A nanobody against N-acetyltransferase 9-like protein

The target is the N-acetyltransferase 9-like protein of Nematostella vectensis.

Target sequence: MKINSEVALVGNQIILVPYKEKHVPRYHEWMQSPELLEQTASERLMLQQEYDMQQSWLNDENKCTFIVLDKQKWNDNGNNEIESMAGDVNLFFNDPDDLHVAEIEIMIAEPSSRGRGLGKEALLIMMSYGISKLHVNRFTAKIGHDNEPSLSLFNKLGFTKISESEVFKEVTLKFDSNNFTNLTADVTELHYPIKTQA

Starting nanobody, numbered sequentially along the chain: QLQLVESGGGLVQAGGSLRLSCTASGSADAMGWFRQGPGKEREFVAYIFVAIGVTYYADSVKGRFTISRDNAKNTLYLQMNSLKSEDTAVYYCAARLRGPYRWNVWGKGTRVTVSS

Co-folded model of the target and the binder:
């Protein structure tokens, strides 16, 4: 999506940056993992296909993507963006008849960045961004039956089950944006790229 | 729910041409063609990234088949030229949705028979 392509969102434990060509090699390394492919219901791509997919996402007004940076790594490694990459968070607008419904997806790919609440903060910041900038009034999430960490996370945020798919072995959850007033996201919006002192 | 409807299959002589069509009820990240020959597993033929128009082809069809899309009609095409007997198959339209990166929506297929 072009709207977020020059925006960075700075939280307490994370930084969300637009998905750019320079992130593709590390993203591609993540997508070589059978575990991550299964958890995201994704297929393996060749490197060139991954670059083409990044361009497809950038030019698709129905897909908003941020790369999640681990802010602790960012502060500790001299602001090395690639070495700070922890995962991604996405909004998808799959219903052409309702432009205010978005599907949300989170992946924390780096093992050292898991189990510290980075996924929760990424979801909160992305939901806040979706409501204010993209006019989302309802979120959905599709989560595999066996993905207990994600099911627990979304349930704790106030998502509720609306359906299941036996074919895809997944649960569909929903969240009404009016209920976001019960949640908080401390965020500072900056221009991307983030200026750093040498 | 995204739906895909194929048409254009039929009987054609070797060296001939056919154009397959697939009309979609909605949008996807990618659309493509797959085929299943007699006694064979389903195999990739070609796909296109919808937003950017970039195409990929199986080696067996490069230079003979052309995938294209009419955005206004939400219709995917496969122009098949210089057809060979080994191109005989049921051809399936497929779509990859923006969330899952797998081919998770399929048409019912259209039969292509290439006679010698």
């Amino acid at each position: 999506m072009k709207i977020n392509s020059e925006v960075a969102l700075v939280g307490n434990q994370i930084i969300l940056v637009p998905y750019k060509e320079k992130h593709v090699p590390r993203y591609h390394e993540w997508m070589q993992s059978p575990e991550l492919l299964e958890q995201t219901a994704s297929e393996r791509l060749m490197l060139q296909q991954e670059y083409d997919m990044q361009q497809s996402w950038l030019n698709d007004e129905n897909k908003c993507t941020f790369i999640v940076l681990d802010k602790q790594k960012w502060n500790d490694n001299g602001n090395n963006e690639i070495e700070s990459m922890a995962g991604d968070v996405n909004l998808f607008f799959n219903d052409p008849d309702d432009l205010h419904v978005a599907e949300i997806e989170i992946m924390i790919a780096e093992p050292s960045s898991r189990g510290r609440g980075l996924g929760k903060e990424a979801l909160l910041i992305m939901m806040s961004y979706g409501i204010s900038k993209l006019h989302v009034n309802r979120f959905t999430a599709k989560i595999g039956h066996d993905n207990e960490p994600s099911l627990s996370l979304f349930n704790k945020l106030g998502f509720t089950k609306i359906s299941e798919s036996e074919v895809f072995k997944e649960v569909t959850l929903k969240f009404d944006s009016n209920n976001f007033t019960n949640l908080t996201a401390d965020v500072t919006e900056l221009h991307y790229p983030i200026k750093t002192q040498a | 729910q995204l739906q895909l409807v194929e048409s254009g299959g039929g009987l054609v002589q070797a060296g001939g041409s056919l154009r397959l069509s697939c009309t979609a009820s909605g949008s996807a990240d990618a659309m493509g063609w797959f085929r299943q020959g007699p006694g064979k597993e389903r195999e990739f033929v070609a796909y296109i990234f919808v937003a950017i128009g970039v195409t990929y082809y199986a080696d067996s069809v490069k230079g003979r088949f052309t995938i294209s899309r009419d955005n206004a009609k939400n219709t995917l095409y496969l122009q098949m030229n210089s057809l060979k007997s080994e191109d005989t198959a049921v051809y399936y339209c497929a779509a990859r949705l923006r969330g899952p990166y797998r081919w998770n929506v399929w048409g019912k297929g259209t039969r292509v028979t290439v006679s010698s």

All structures here are computed predictions, and all outcomes come from scoring their interfaces rather than from measurement.

The first candidate is I52S+Y101E. The binder's Ile52 lies against target Asp52, Gln55, Ser56 and Asn59, while Tyr101 meets target Ser42, Met53 and Trp57 and shares a backbone hydrogen bond with Ala41. The pair is predicted to be very harmful, leaving the starting design as the incumbent. No reliable pose emerges, plausibly because both substitutions remove nonpolar surface.

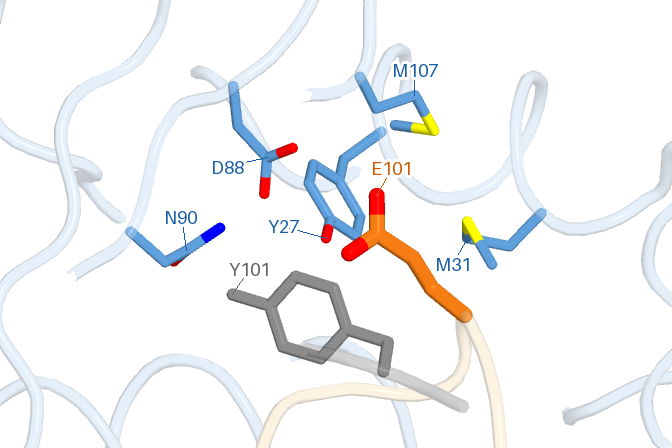
Y101E near target Tyr27, Met31 and Asp88, with the old binder overlaid on the new pose (old side chain gray, new orange, target residues blue). Here and below, any dashes link polar atoms that lie close in one sampled model; the text counts only contacts that most of the models share.

P100L+R102M changes a proline that grazes target Thr40 and Ala41 and an arginine resting on Ala41 and Glu43. It ranks far lower. Leu100 finds no lasting partner, Met102 covers target Ala41 through Glu43, and the binder's Arg98 leaves target Phe92. Greasier side chains may suit this polar loop poorly.

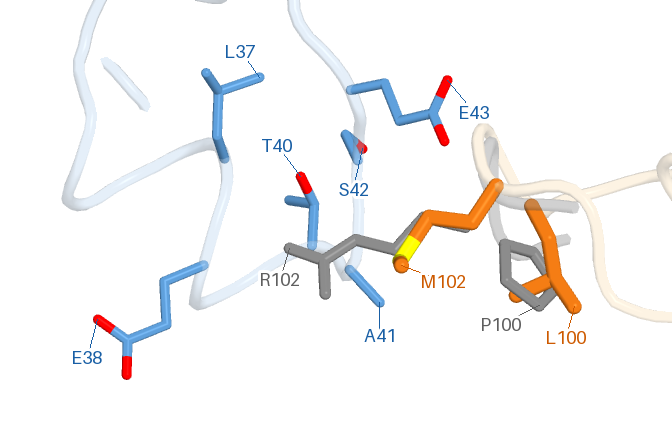
P100L+R102M beside target Thr40, Ala41, Ser42 and Glu43.

I52A+Y101L trims the isoleucine on the target's Asp52 helix and replaces the ring against target Met53 and Trp57. This is computed to be strongly unfavorable, and the binder's placement becomes uncertain. Hydrophobicity alone seems insufficient at these positions.

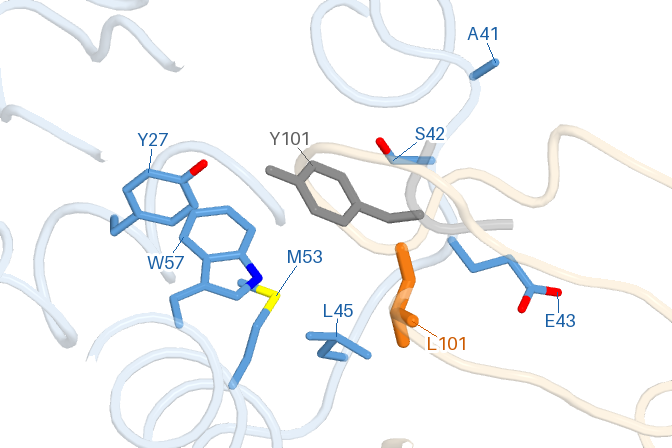
Y101L among target Ser42, Leu45, Met53 and Trp57.

In D29E+N104D, the outgoing Asp29 hydrogen-bonds to target Ser56, and Asn104 hardly reaches target Phe168. The candidate is predicted to be harmless but no improvement, and is not kept. Glu29 reaches target Trp57 and Lys63, a gain perhaps offset when the binder's Arg98 loses its salt bridge to target Asp60.

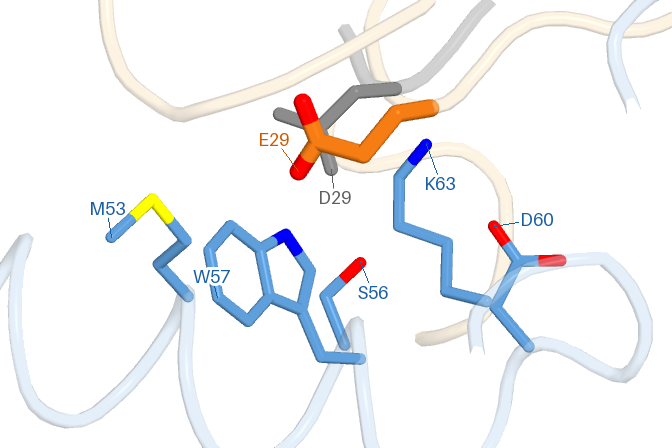
D29E near target Ser56, Trp57 and Lys63.

R98Y+Y101N+R102F replaces Arg98, which bridges to target Asp60 and touches Asn62 and Phe92, along with the residues lining target Ala41 through Glu43. It is predicted to weaken binding greatly. With no dependable pose, the cost cannot be divided between lost charge and lost packing.

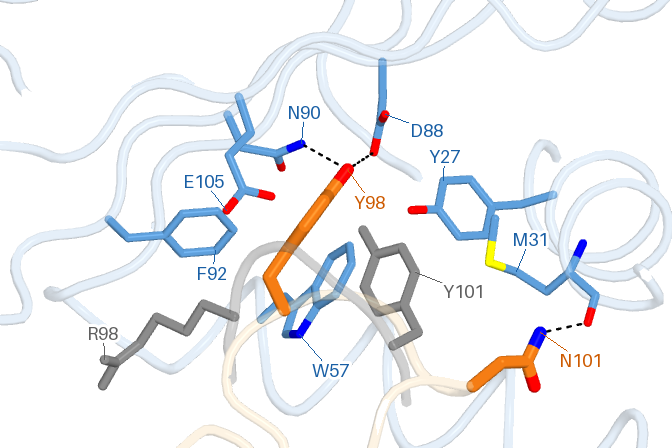
Y101N and R98Y near target Met31, Trp57 and Phe92, with the old binder overlaid on the new pose.

P100R+W103F alters marginal contacts: Pro100 skims target Thr40 and Ala41, and Trp103 skims target Glu43. The candidate ranks higher and becomes the incumbent. Arg100 forms a salt bridge with target Glu105, while Phe103 stays peripheral. Charge pairing is the likelier explanation, though neither substitution is tested alone.

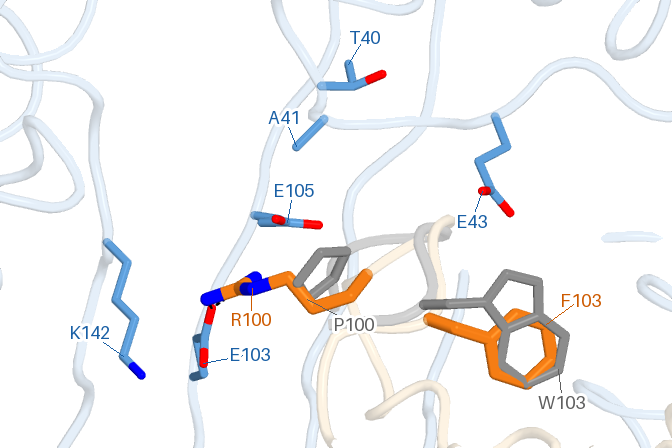
P100R+W103F with target Glu43, Glu103, Glu105 and Lys142.

I52N+V54Y+Y101V changes Ile52 and Val54, both touching target Asp52, and the tyrosine against target Ser42, Met53 and Trp57. It is far inferior by the score and has no convincing pose. Valine is probably too short to fill the tyrosine's place, and asparagine may cover the helix poorly.

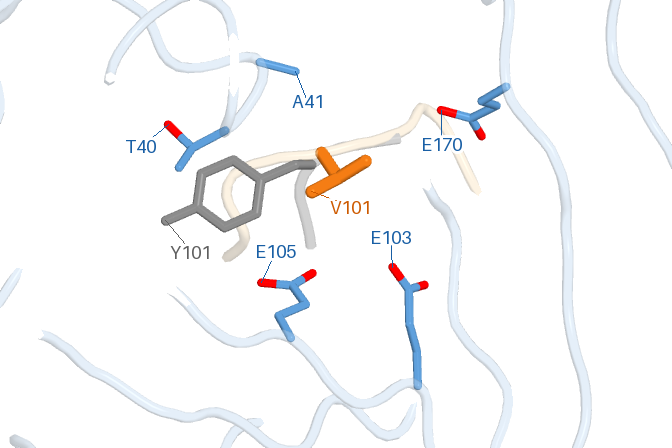
Y101V near target Thr40, Ala41 and Glu105, with the old binder superimposed on the new pose.

Y47S+V54E+Y101F replaces Tyr47, which hydrogen-bonds to target Gln49, Val54 beside target Asp52, and Tyr101 beside target Trp57. The combination is predicted to be very harmful, and its geometry is unresolved. Keeping a ring at 101 does not rescue it; a lost hydrogen bond or repulsion from target Asp52 could contribute.

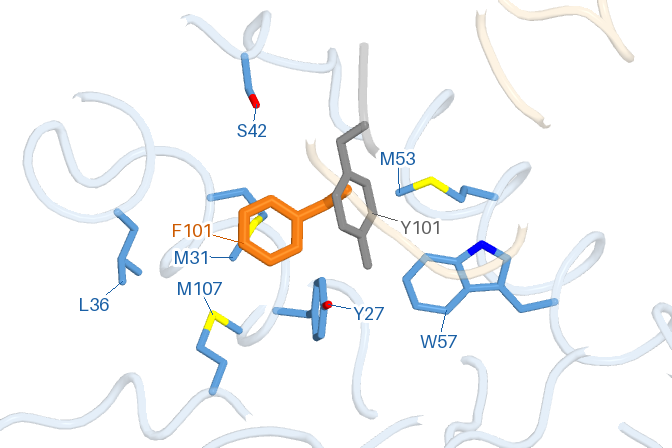
Y101F among target Tyr27, Met31, Met53 and Trp57.

In F49H+G99Y+Y101Q, the old Phe49 lies across target Asp52, Met53 and Ser56, Gly99 brushes target Phe92 and Glu105, and Tyr101 also leans on target Met53. The candidate ranks far lower, without a trustworthy pose. Making the surfaces around that methionine more polar may be costly, as may crowding at 99.

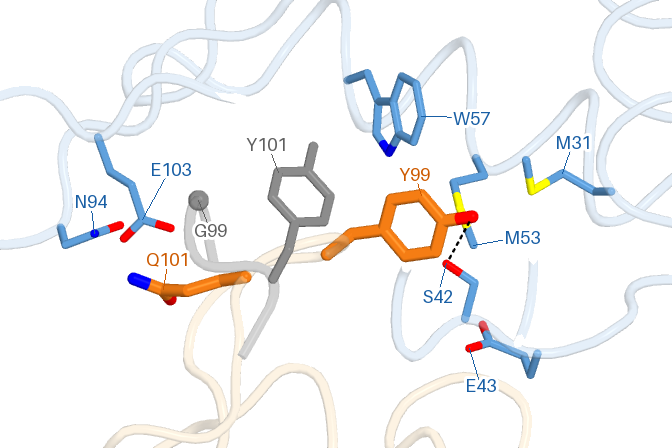
Y101Q and G99Y near target Met53, Trp57 and Asn94, with the old binder overlaid on the new pose.

G99I+Y101K replaces the same lightly engaged glycine and the tyrosine against target Met53 and Trp57. It is computed to be unfavorable. The binder shifts: Ile99 takes up target Met53, Lys101 hydrogen-bonds to the backbone of target Thr40, and Phe49 leaves target Met53 and Ser56. New salt bridges elsewhere apparently fail to repay the displaced packing.

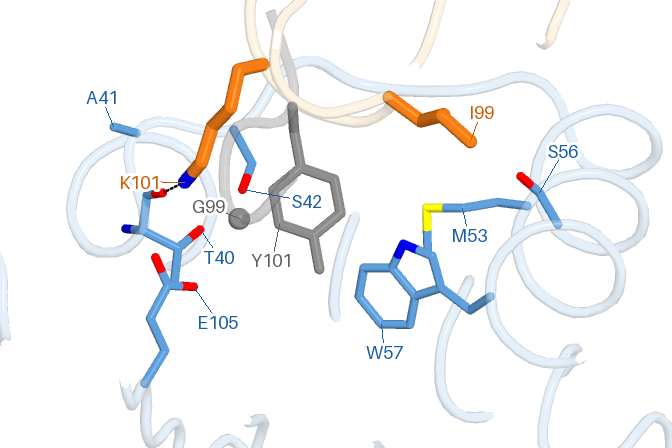
G99I+Y101K beside target Thr40, Met53 and Trp57.

G99I+R102H keeps Tyr101 but changes the glycine near target Phe92 and the arginine on target Ala41 and Glu43. Binding is predicted to weaken sharply, and no pose is well supported. Position 99 may need glycine's small size or flexibility, although the histidine could share the blame.

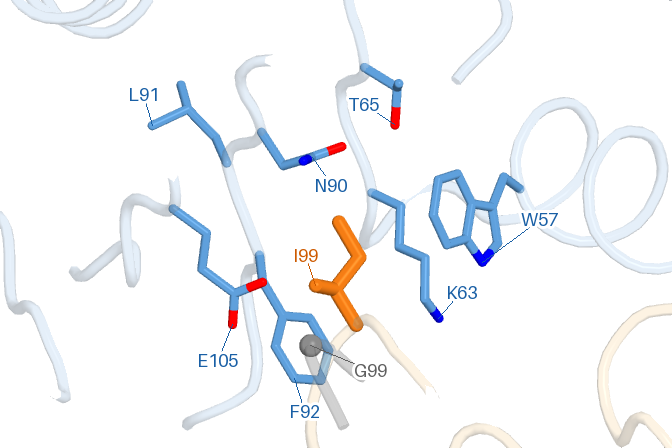
G99I near target Trp57, Phe92 and Glu105.

Y101R+R102Q exchanges the tyrosine on target Ser42, Met53 and Trp57 and the arginine on target Ala41 and Glu43. The pair is predicted to strengthen binding and joins the incumbent. Arg101 lies against target Met31 and forms a salt bridge with Glu50, while Gln102 only brushes the nearby target loop. Arginine seems to combine packing with a charge pairing that lysine, in its shifted pose, does not make.

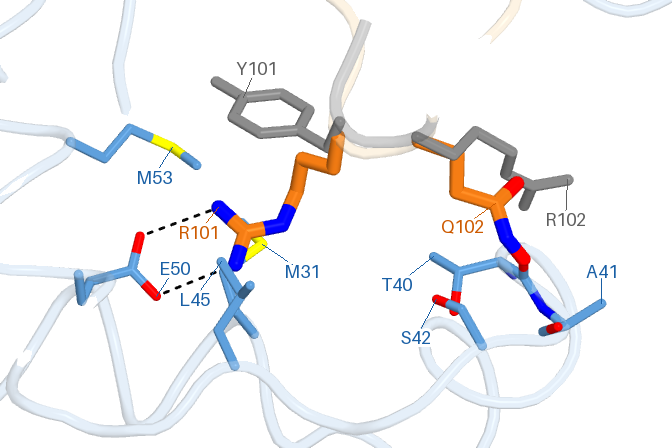
Y101R+R102Q with target Met31, Ser42 and Glu50.

In D29E+V54I+L97R, the old Asp29 bonds to target Ser56 but sits near the target's like-charged Asp60. The binder's Val54 now scarcely meets target Asp52, and Leu97 has no stable partner. The candidate ranks about level and is set aside. Glu29 hydrogen-bonds to target Trp57 and Ile54 meets target Asp52, but Arg97 approaches the target's positive Lys142, and binder Ala51 and Ile52 lose some helix contact. Gains and losses may cancel.

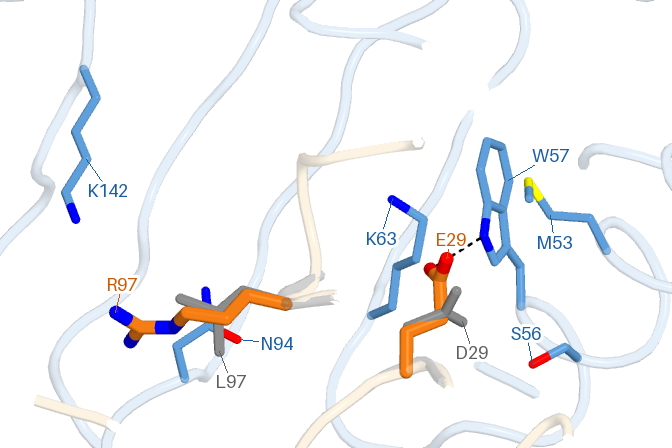
D29E and L97R near target Trp57, Asn94 and Lys142.

D29E+V54I makes the same changes beside target Ser56 and Asp52, leaving Leu97 alone. It is computed to be neutral, so the incumbent stands. Glu29 again bonds to target Trp57, and Ile54 again gains target Asp52 as the binder's Ile52 loses it. The comparison suggests that L97R matters little.

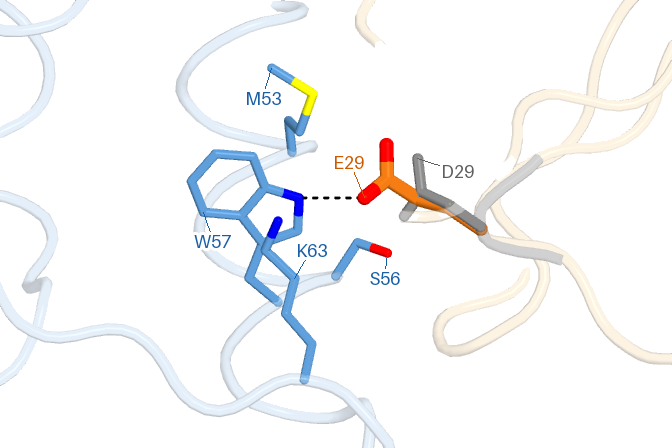
D29E beside target Met53, Ser56, Trp57 and Lys63.

D29E+A51V+L97R combines the substitutions at Asp29, near target Ser56, and the unengaged Leu97 with one at Ala51, which touches target Ser56 and Asp60. It is slightly superior by the score, and all three are carried forward. Val51 contacts target Asn59 and Asp60, and Arg101 gains a backbone hydrogen bond with target Glu43. Because the version with V54I instead of A51V only ties, a snugger fit at 51 plausibly supplies the small gain.

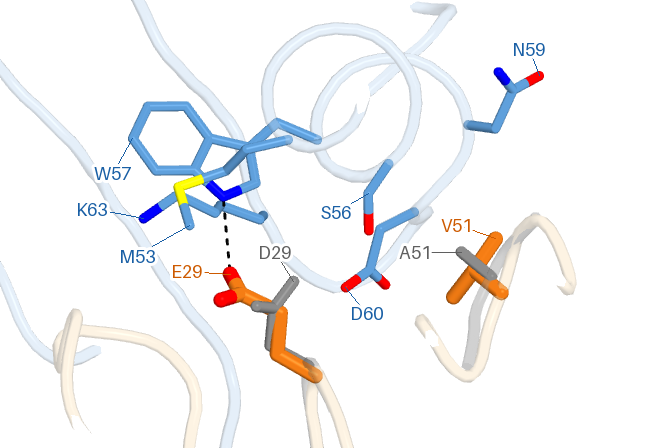
A51V and D29E with target Trp57, Asn59 and Asp60.

R101Y+F103W restores starting residues in place of Arg101, which pairs with target Glu50, and Phe103, on the fringe of target Glu43. It is predicted to be harmful. Tyr101 fits broadly against target Met31, Leu45, Met53 and Trp57, and Trp103 remains marginal. The added packing appears not to replace the salt bridge.

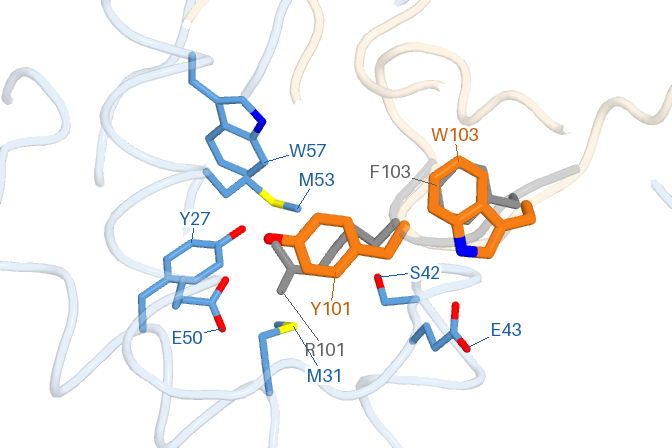
R101Y+F103W near target Met31, Glu43, Glu50 and Trp57.

Y47Q+I52R changes the tyrosine hydrogen-bonded to target Gln49 and the isoleucine against target Asp52, Gln55 and Ser56. It is computed to be strongly unfavorable. Arg52 forms a salt bridge with target Asp52, but Gln47 hardly reaches target Gln49, and the binder's Phe49 leaves target Ser56. A new charge pair seemingly cannot make up for a poorer fit along this helix.

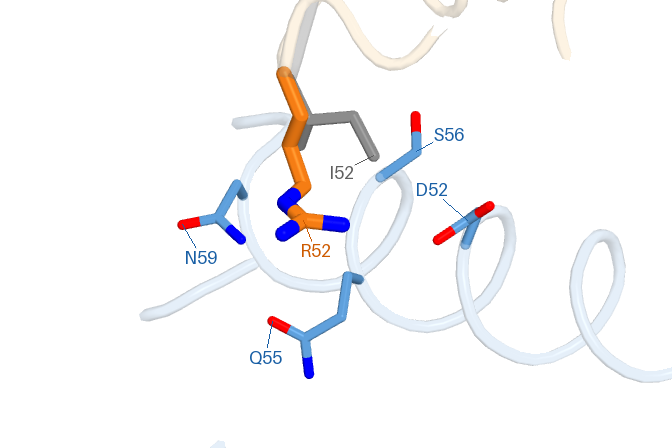
I52R beside target Asp52, Gln55, Ser56 and Asn59.

R101Y+N104D replaces the arginine bridged to target Glu50 and the asparagine grazing target Phe168. The candidate ranks lower. Tyr101 hydrogen-bonds to target Tyr27, while Asp104 stays at the edge. The binder's Arg100 gains a salt bridge with target Glu103 but comes close to the target's like-charged Lys142. Losing the bridge to target Glu50 is again a likely cost.

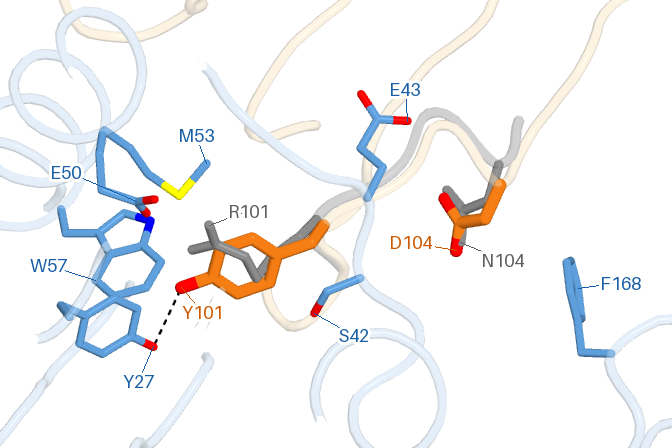
R101Y+N104D with target Tyr27, Glu50 and Phe168.

V51A+R101Y reverts the valine on target Asn59 and Asp60 and the arginine paired with target Glu50. It is inferior by the score. Ala51 returns to target Ser56, and Tyr101 hydrogen-bonds to target Glu105. Tyrosine loses with each companion substitution, which points to arginine's value at 101 without isolating it.

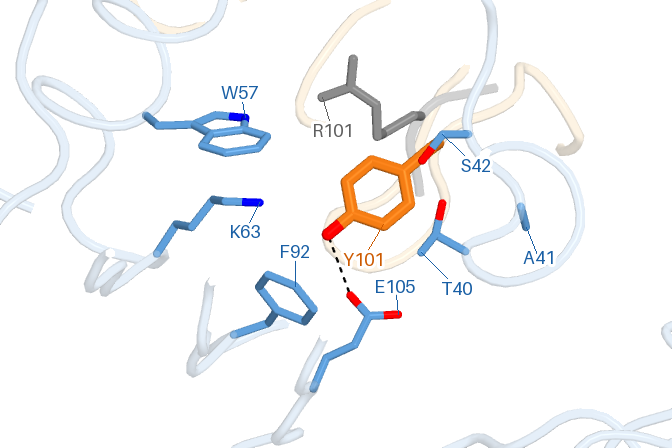
R101Y near target Ala41, Ser42, Trp57 and Glu105.

The best design carries D29E+A51V+L97R+P100R+Y101R+R102Q+W103F, ranks far above the start, and has a confidently predicted interface.

Final sequence: QLQLVESGGGLVQAGGSLRLSCTASGSAEAMGWFRQGPGKEREFVAYIFVVIGVTYYADSVKGRFTISRDNAKNTLYLQMNSLKSEDTAVYYCAARRRGRRQFNVWGKGTRVTVSS

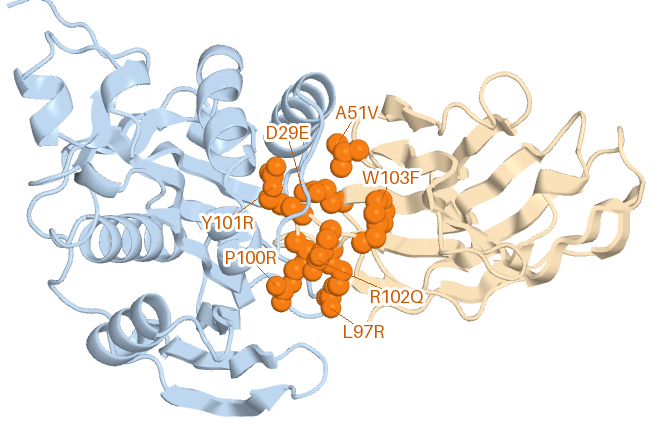
The final complex, with the target pale blue, the binder pale orange and side chains that differ from the start as orange spheres.

The predictions favor a binder loop that offers arginines to the target's acids: Arg98 to Asp60, Arg101 to Glu50, and Arg100 to Glu105 or, in the final design, Glu170. Along the target helix from Gln49 to Asn59, they favor hydrogen-bonding tyrosines at binder positions 47 and 56 and nonpolar side chains at 49, 51 and 52. Binder positions 29, 54 and 97 appear to tolerate some change. Although drawn from combined substitutions, the predictions argue against bulk at 99, short or acidic residues at 101, and trading close helix contact for an extra salt bridge.